Reading an antibody interface with a bacterial cupin domain

The starting design is an antibody Fv that rests the loops of both its chains, VH and VL, against an (S)-ureidoglycine aminohydrolase cupin domain-containing protein from Betaproteobacteria. All structures and binding outcomes here come from a model, and none has been measured.

Target sequence: MSASAPAASAPFLSDFRADPAPVHDNPRPDRLVQGNPDRTTWTHYSAPQGDFDCGFWACEPGAWRIAFPAGKEEFFHVISGRLRITSHAGEAREFGPGDACVIPAGFEGVFEVIEPVRKHFVVIDRNAG

Starting design: VH: EVQLVQSGAEVKKPGSSVKVSCKASGYTSTHYVDHWVRQAPGQGLEWIGEIESKDGETNYNQKFKDRATLTVDKSTSTAYMELSSLRSEDTAVYYCARVWVDKETNKLIPIWGQGTLVTVSS VL: DIQMTQSPSSVSASVGDRVTITCKASQGVLFLLAWYQQKPGKSPKLLIYAAGNLASGVPSRFSDSGSGTDFTLTISSLQPEDFATYFCQQDLVTPFTFGGGTKVEIK

Folding the sequences together gives this model.
């Protein structure tokens, strides 16, 4: 019997007091609708299984197509700025400071940042595929 | 300035597989998306699927999901499309198209390969 | 799948003419429609993407209009290099389907 790996420590709270290194990116090139907005993600927690991520996100104005696969959903709460999400069917909703939204699995549409956005987010991925 | 060069024409028998390569000559961004599209003789265009260079994520036209495999080799800037269980109706010109954003101009840059004719006949 | 219907299937025109090509989607695609040009024996070339975005290097005589289900491509003053086949493509919902094409020929 080989030496065992150390036992996992008991889980504890992940508050957003840490200062994780930001990740900078842009929307996929083939999904761009307007501009090429800079996005910044601060991930405060990622579940060990890889199916749950949350943190803080900022984005400059622009627009891109989004398509959430089966099993992926996002909750967000807008801290500042203004964004609009337009569904495949053409129905749009705008969100500003204090507003919350869930983008459900299978959602297809356009995500538009009208004024520079800051939001808290939670993403789950159930690997339903 | 930048070109996508695809592998040469192939003649295949029904039931076999083909693997088409698509290599960039010159500079492209490290973040790009490759799309694969085919065009049967005298016909329109049909989207096969896409692959993102950053993480290798793929999305397939459901029609091809069980037979098509898209991969990228970032070290050589080469994309691959493999299509298995070939049938006569798979006879077509297969194109790769690469999309990225030019960092200096912030402009979308799409380029297409020259196409690869795949002929499936017994 | 979203069906894309182009009309006309061909048009005969002279240099300098205004040419209009239409594309109709079976379902709404918002403004996520692209136009391509293809010359015989060549690969397609992107002209316009999403809501009137002219691709790099494409002359300003190319423009589009429409949203939802009904779209047009306009060539304001046809040039000799514009004789080609033109395709629309919706890129909102996979699979990204193409129209059947419109051949623009010398009159």
């Amino acid at each position: 019997m080989s030496a065992s790996a150390p036992a996992a420590s008991a889980p504890f709270l992940s508050d957003f007091r840490a200062d994780p290194a930001p990740v900078h990116d842009n929307p996929r090139p083939d999904r761009l609708v307007q501009g090429n907005p800079d996005r910044t993600t601060w991930t405060h927690y990622s579940a060990p299984q890889g199916d749950f991520d949350c943190g803080f996100w900022a984005c400059e104005p622009g627009a891109w197509r989004i398509a959430f696969p089966a099993g992926k959903e996002e909750f967000f709460h807008v801290i500042s700025g203004r964004l609009r999400i337009t569904s495949h069917a053409g129905e749009a909703r705008e969100f500003g400071p204090g507003d919350a939204c869930v983008i459900p699995a299978g959602f297809e549409g356009v995500f538009e940042v009208i004024e520079p956005v800051r939001k808290h987010f939670v993403v789950i991925d159930r690997n339903a595929g | 300035e930048v070109q996508l060069v695809q592998s040469g024409a192939e003649v295949k028998k029904p039931g076999s597989s083909v693997k088409v390569s698509c290599k960039a000559s010159g500079y492209t961004s490290t973040h790009y998306v490759d799309h694969w599209v085919r065009q049967a003789p005298g016909q329109g265009l049909e989207w096969i699927g896409e692959i993102e260079s950053k993480d290798g994520e793929t999305n397939y036209n459901q029609k091809f999901k069980d037979r098509a495999t898209l991969t990228v080799d970032k070290s050589t800037s080469t994309a691959y499309m493999e299509l298995s269980s070939l049938r006569s109706e798979d006879t077509a010109v297969y194109y790769c198209a690469r999309v990225w954003v030019d960092k200096e101009t912030n402009k979308l840059i799409p380029i297409w390969g020259q196409g690869t004719l795949v002929t499936v006949s017994s | 799948d979203i069906q894309m219907t182009q009309s006309p299937s061909s048009v005969s025109a002279s240099v300098g003419d205004r040419v209009t090509i239409t594309c109709k989607a079976s379902q709404g695609v918002l403004f996520l429609l692209a136009w391509y040009q293809q010359k015989p024996g060549k690969s397609p070339k992107l002209l316009i993407y999403a809501a009137g975005n002219l691709a790099s290097g494409v002359p300003s005589r190319f423009s589009d209009s429409g949203s939802g289900t009904d779209f047009t491509l306009t060539i304001s003053s046809l040039q000799p290099e514009d004789f080609a086949t033109y395709f629309c493509q919706q890129d909102l919902v996979t699979p990204f389907t193409f129209g059947g094409g419109t051949k623009v020929e010398i009159k």

Numbering runs sequentially along each chain and follows no antibody scheme. Binder residues always carry VH or VL, and the others belong to the target.

VH covers the target's loop residue R28 and the short helix after it. VH E50 forms a salt bridge with R28, VH H35 hydrogen-bonds to D30, and CDR-H3 lies against P29 and reaches N36. VL meets V33, R65, T86, H88 and E108. Each step edits the running best, which at first is this design.

1. What happens with VH E50->Y in CDR-H2? Predicted affinity is lower. The glutamate pairs with R28, though it also sits near the like charge of D30. Tyrosine removes that repulsion, lies against R28 and hydrogen-bonds to it, while VH E57 picks up salt bridges with R28 and R31. These gains apparently do not repay the loss of the original charge pair, and the starting design stays.

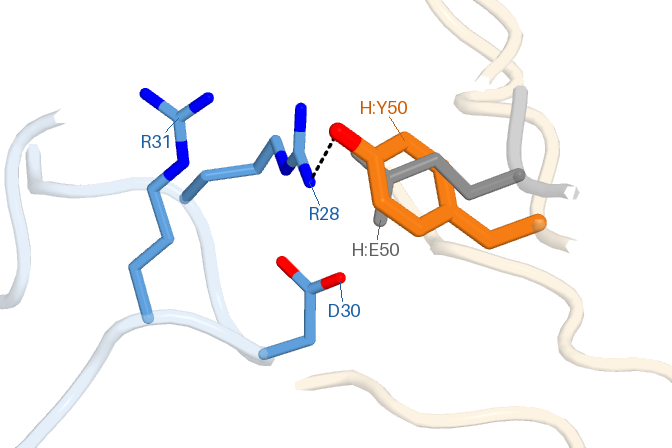
VH E50->Y beside target R28, D30 and R31, with the old side chain gray, the new one orange and the target's residues blue. Each close-up shows one of several predicted models, with close polar atoms joined by dashes; the text counts only contacts that most of the models share.

2. How does the design fare with VL L30->T in CDR-L1 and VL N53->I in CDR-L2? It underperforms badly in silico. Beforehand, the leucine rests on T86 and the asparagine hydrogen-bonds to the backbone of V33. Threonine has a shorter reach, and isoleucine's side chain cannot form that bond. Either could matter, but the model cannot place this variant reliably, so its contacts are unknown.

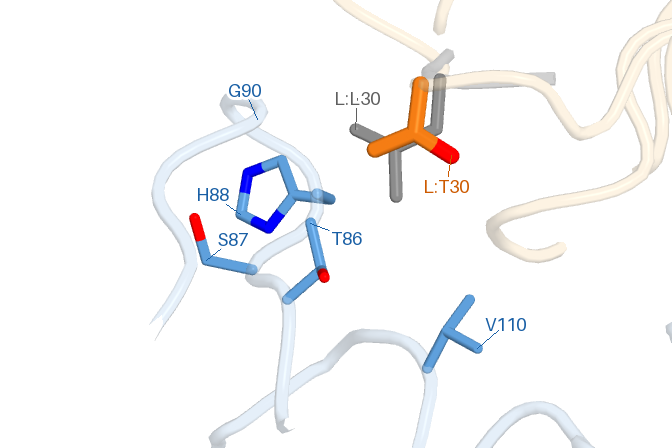
VL L30->T with target T86, S87, H88, G90 and V110.

3. What follows from VH N106->F in CDR-H3 together with VL F96->T in CDR-L3? The variant is less likely to bind, by the model. The asparagine's hydrogen bond to N36 and the original ring's contact with R65 both go, and neither replacement holds steadily to the target. VL L92 gains G109, but VL A50 and VL N53 let go of V33. With losses on both chains, neither edit can be singled out.

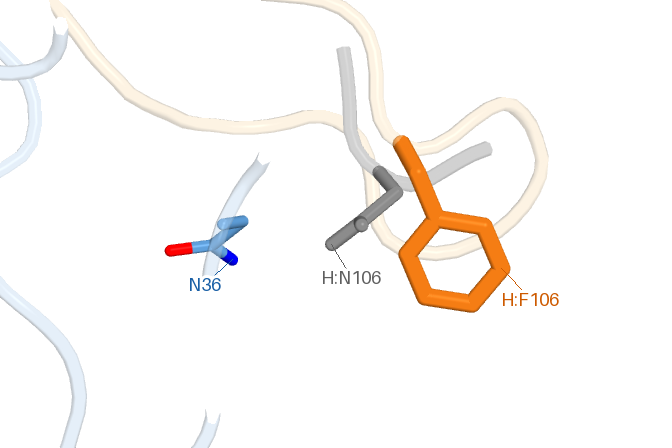
VH N106->F with target N36.

4. Does the shorter acid of VH E52->D, in CDR-H2, make a difference? Yes, predicted affinity is higher. The glutamate only leans on R28, whereas aspartate keeps that contact and adds a salt bridge. Having one less methylene probably puts the carboxylate at a better distance from the arginine's charge. VH H31 also meets R28 now, while VL L32 leaves R65. This variant becomes the running best.

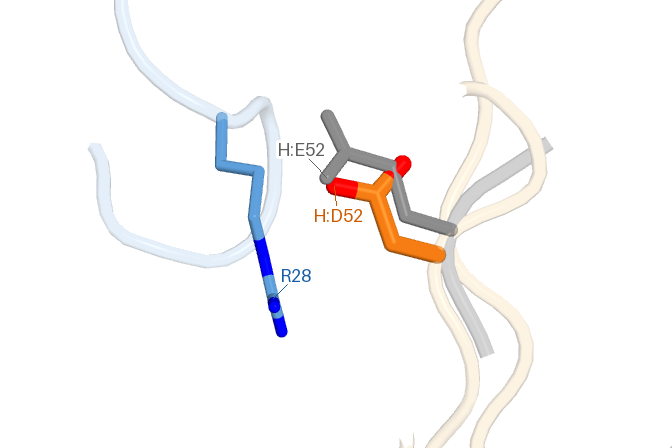
VH E52->D with target R28.

5. Where do VH L108->T in CDR-H3 and VL L30->F take the design? It underperforms the running best in silico. The VH side chain shifts its contact from P29 to the target's L32. On VL, the ring spreads over T86, S87, H88 and G90, where leucine meets only T86. Wider contact need not be a better fit: the ring may be too bulky, or the loss of nonpolar cover on P29 may outweigh it.

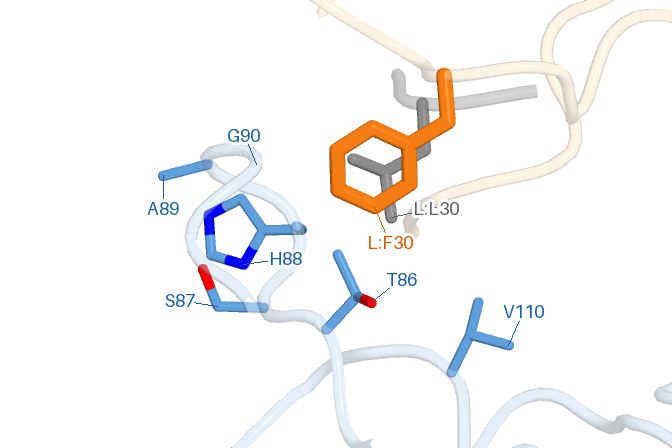
VL L30->F with the target stretch from T86 to G90 and with V110.

6. What if VL N53->L is combined with VL V93->T in CDR-L3? Predicted affinity drops. Leucine gives up the hydrogen bond to the V33 backbone and merely grazes that residue. Threonine, replacing a valine that skims H88 and E108, gains a hydrogen bond to E108, and VL L32 returns to R65. The lost backbone bond may be worth more than the new one, though the pairing leaves this open.

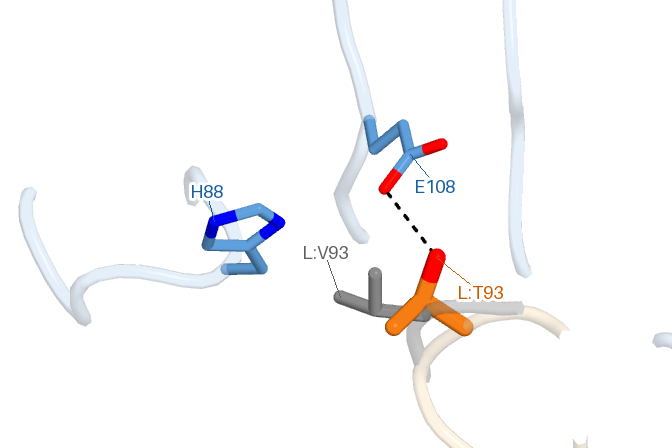
VL V93->T with target H88 and E108.

7. How about VL L30->Q alongside VL L92->I in CDR-L3? By the model, binding is much less likely. Glutamine trades the leucine's contact with T86 for a hydrogen bond to the backbone of S87. Isoleucine sits on H88 as its predecessor does, and VL V93 joins it there. The clearer change is at VL position 30, where stripping water from a polar amide may cost more than its bond returns, but isoleucine's different branching could also contribute.

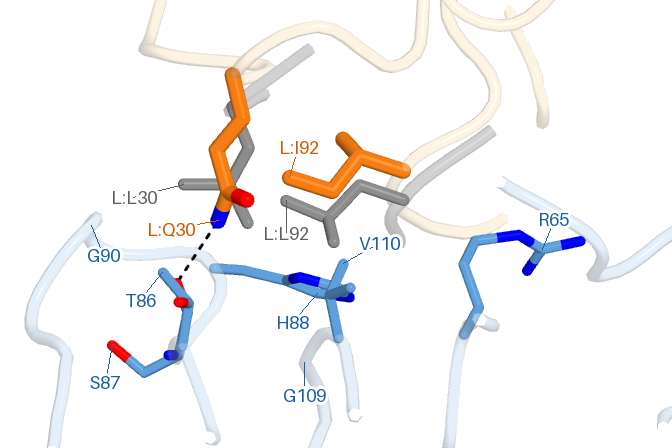
VL L30->Q and VL L92->I among target residues including R65, T86, S87 and H88.

8. What comes of VH W100->L in CDR-H3 with VL A50->W in CDR-L2? Predicted affinity is far lower. In the running best, the VH tryptophan only brushes P29, and the small VL alanine fits against V33. No dependable arrangement emerges for the variant. A large indole may find no room beside V33, or removing the VH tryptophan may unsettle its loop.

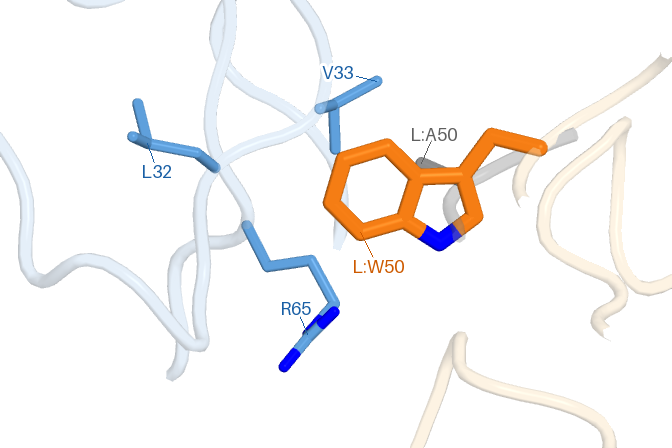
VL A50->W with target L32, V33 and R65.

9. How does the interface respond to VH N106->P and VL F96->Y? The pair underperforms by a wide margin in silico. The original residues hold N36 and R65 respectively, and the new complex is too uncertain to read. Proline lacks the amide that bonds to N36 and restricts the backbone, while tyrosine brings a hydroxyl that needs space and a partner. Both are plausible costs, and the design from step 4 remains the running best.

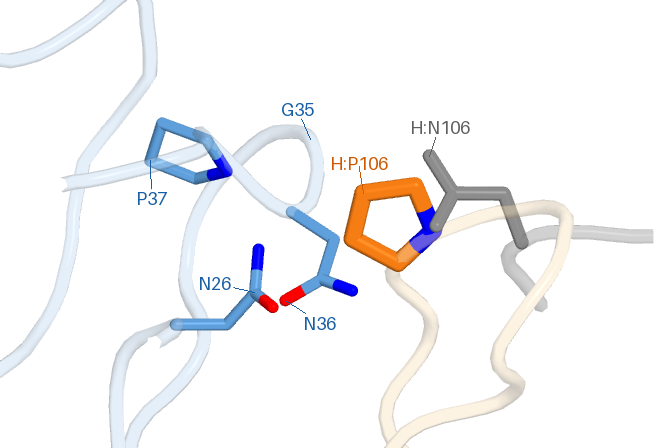
VH N106->P, overlaid on the earlier design's pose, with target N26, G35, N36 and P37.

10. What is the effect of VH P110->E in CDR-H3 and VL T94->Y in CDR-L3? The design is more likely to bind, by the model. Neither original residue keeps a lasting contact with the target, and nor does the new glutamate. The tyrosine, however, hydrogen-bonds to R31 and R65, lies along R65 and makes a backbone hydrogen bond with E108. Around it, VL L32 gains R65, VL L92 gains G109 and VL V93 settles on H88. A ring tipped with a hydroxyl suits arginines, so tyrosine is the likelier cause, although an indirect effect of the VH edit is possible. Both edits are carried forward.

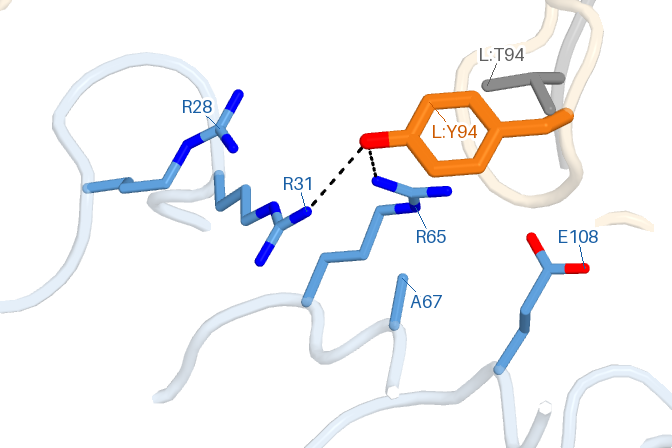
VL T94->Y with target R28, R31, R65, A67 and E108.

11. And if VH N59->Y in CDR-H2 comes with VL Y94->H? Predicted affinity is lower than for the running best. VH position 59 stays at the fringe of R28 and R31, adding only a faint touch on A67. Histidine keeps none of the VL tyrosine's hydrogen bonds and scarcely reaches R65 and E108, which suggests it is too short for this site. A salt bridge that the running best makes between VH K54 and D25 also disappears.

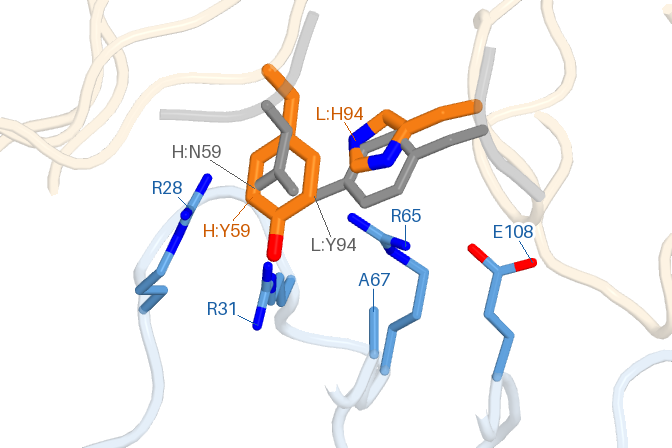
VL Y94->H and VH N59->Y with target R28, R31, R65, A67 and E108.

12. What do VH V33->Y in CDR-H1 and VH E50->Y do together? They make binding far less likely, by the model. In the running best, the valine sits against R28 and D30, and the glutamate pairs with both R28 and R31. The variant has no trustworthy placement. Losing the charge probably hurts, as in step 1, and a second large ring may crowd the same patch.

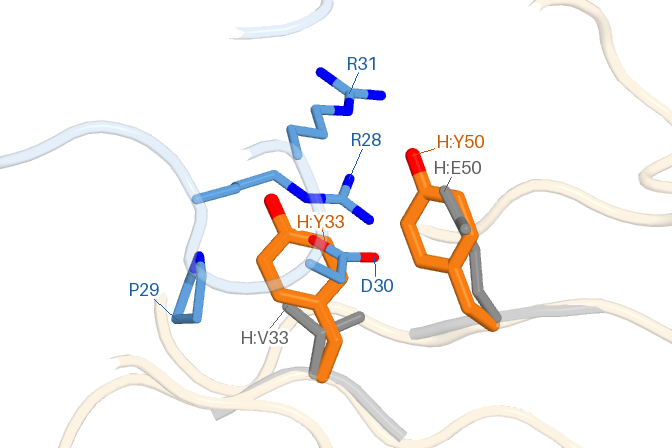
VH V33->Y and VH E50->Y, overlaid on the earlier design's pose, with target R28, P29, D30 and R31.

13. How do VL L32->F in CDR-L1 and VL F96->D turn out? Predicted affinity falls steeply. The new phenylalanine keeps the leucine's contacts with V33 and R65 and adds V110. Aspartate might seem a natural partner for R65, yet it makes no stable contact where the old ring lies against that arginine. VH K103 gains a hydrogen bond to N26, but VL Y94 loses its bond to R65, VL A50 leaves V33 and VL L92 leaves G109. Disturbed packing around R65 is a reasonable reading, with either edit potentially involved.

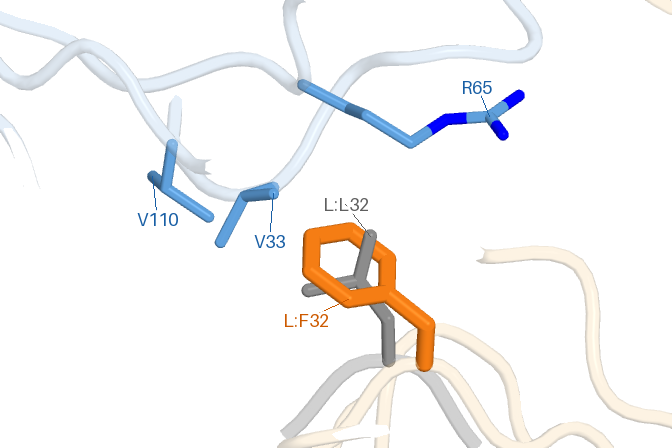
VL L32->F with target V33, R65 and V110.

14. What does VL L30->H do by itself? It strongly underperforms in silico. Histidine touches T86 just as leucine does, so the local contact does not explain the result. Elsewhere, backbone hydrogen bonds are lost between VL L92 and R65 and between VL Y94 and E108. The rigid, polar ring may change how the neighbouring CDR-L3 sits. The design from step 10 stays.

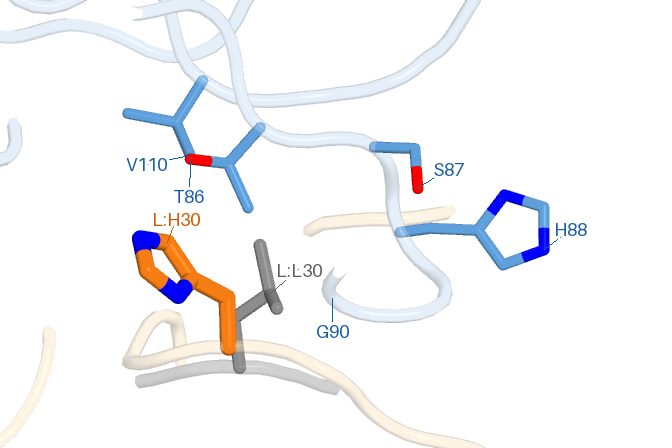
VL L30->H with target T86, S87, H88, G90 and V110.

15. What results from VH L108->P paired with VL F31->Y in CDR-L1? The variant outperforms the running best in silico. Proline only skims P29 and the target's L32, whereas leucine rests on P29. The VL phenylalanine has no consistent contact by this stage, and tyrosine sits against V33. VH N106 also fits more closely to N36, while VH H35 loses its packing against D30 but keeps the hydrogen bond. The gain could come from covering nonpolar V33, from a stiffer CDR-H3, or from both, and both edits are kept.

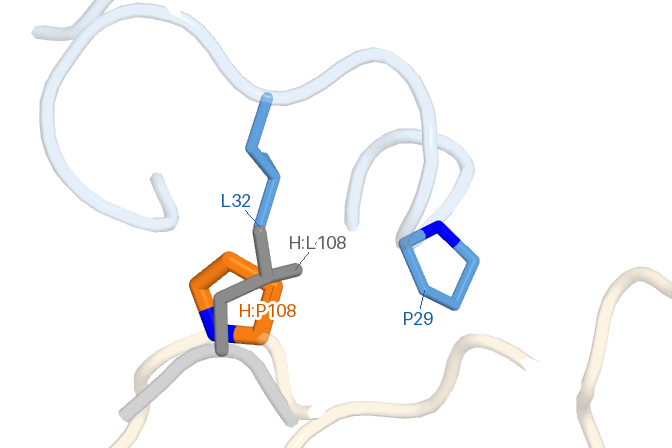
VH L108->P with target P29 and L32.

The design from step 15 is the overall best. It carries VH E52->D, VH L108->P, VH P110->E, VL F31->Y and VL T94->Y. Its predicted affinity is far higher than the starting design's, and the model is confident of its interface.

Final design: VH: EVQLVQSGAEVKKPGSSVKVSCKASGYTSTHYVDHWVRQAPGQGLEWIGEIDSKDGETNYNQKFKDRATLTVDKSTSTAYMELSSLRSEDTAVYYCARVWVDKETNKPIEIWGQGTLVTVSS VL: DIQMTQSPSSVSASVGDRVTITCKASQGVLYLLAWYQQKPGKSPKLLIYAAGNLASGVPSRFSDSGSGTDFTLTISSLQPEDFATYFCQQDLVYPFTFGGGTKVEIK

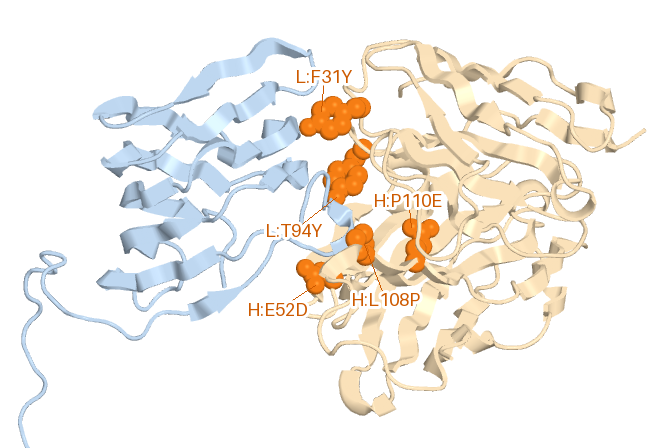
The whole final complex, with the target pale blue, the binder pale orange and the side chains that differ from the start as orange spheres.

On VH, the predictions favor acids facing R28: glutamate at VH position 50 and aspartate at VH position 52, each supported by a single edit. Compact valines at VH positions 33, 99 and 101 cover the stretch from R28 to D30, while VH H35 and VH N106 supply hydrogen bonds to D30 and N36.

On VL, they favor aromatic rings around R65, with VL F96 lying against it and VL Y94 also reaching R31 and E108. Beside T86, leucine at VL position 30 is preferred, though only histidine is compared with it in isolation. The target's V33 is met by VL Y31, VL L32, the small VL A50 and the amide of VL N53.

The predictions argue against tyrosine at VH position 50 and histidine at VL position 30. More tentatively, because those edits come in pairs, they also discourage bulk at VH position 33 or VL position 50, replacing VL Y94 or VL F96, and exchanging the hydrogen-bonding asparagines for nonpolar residues.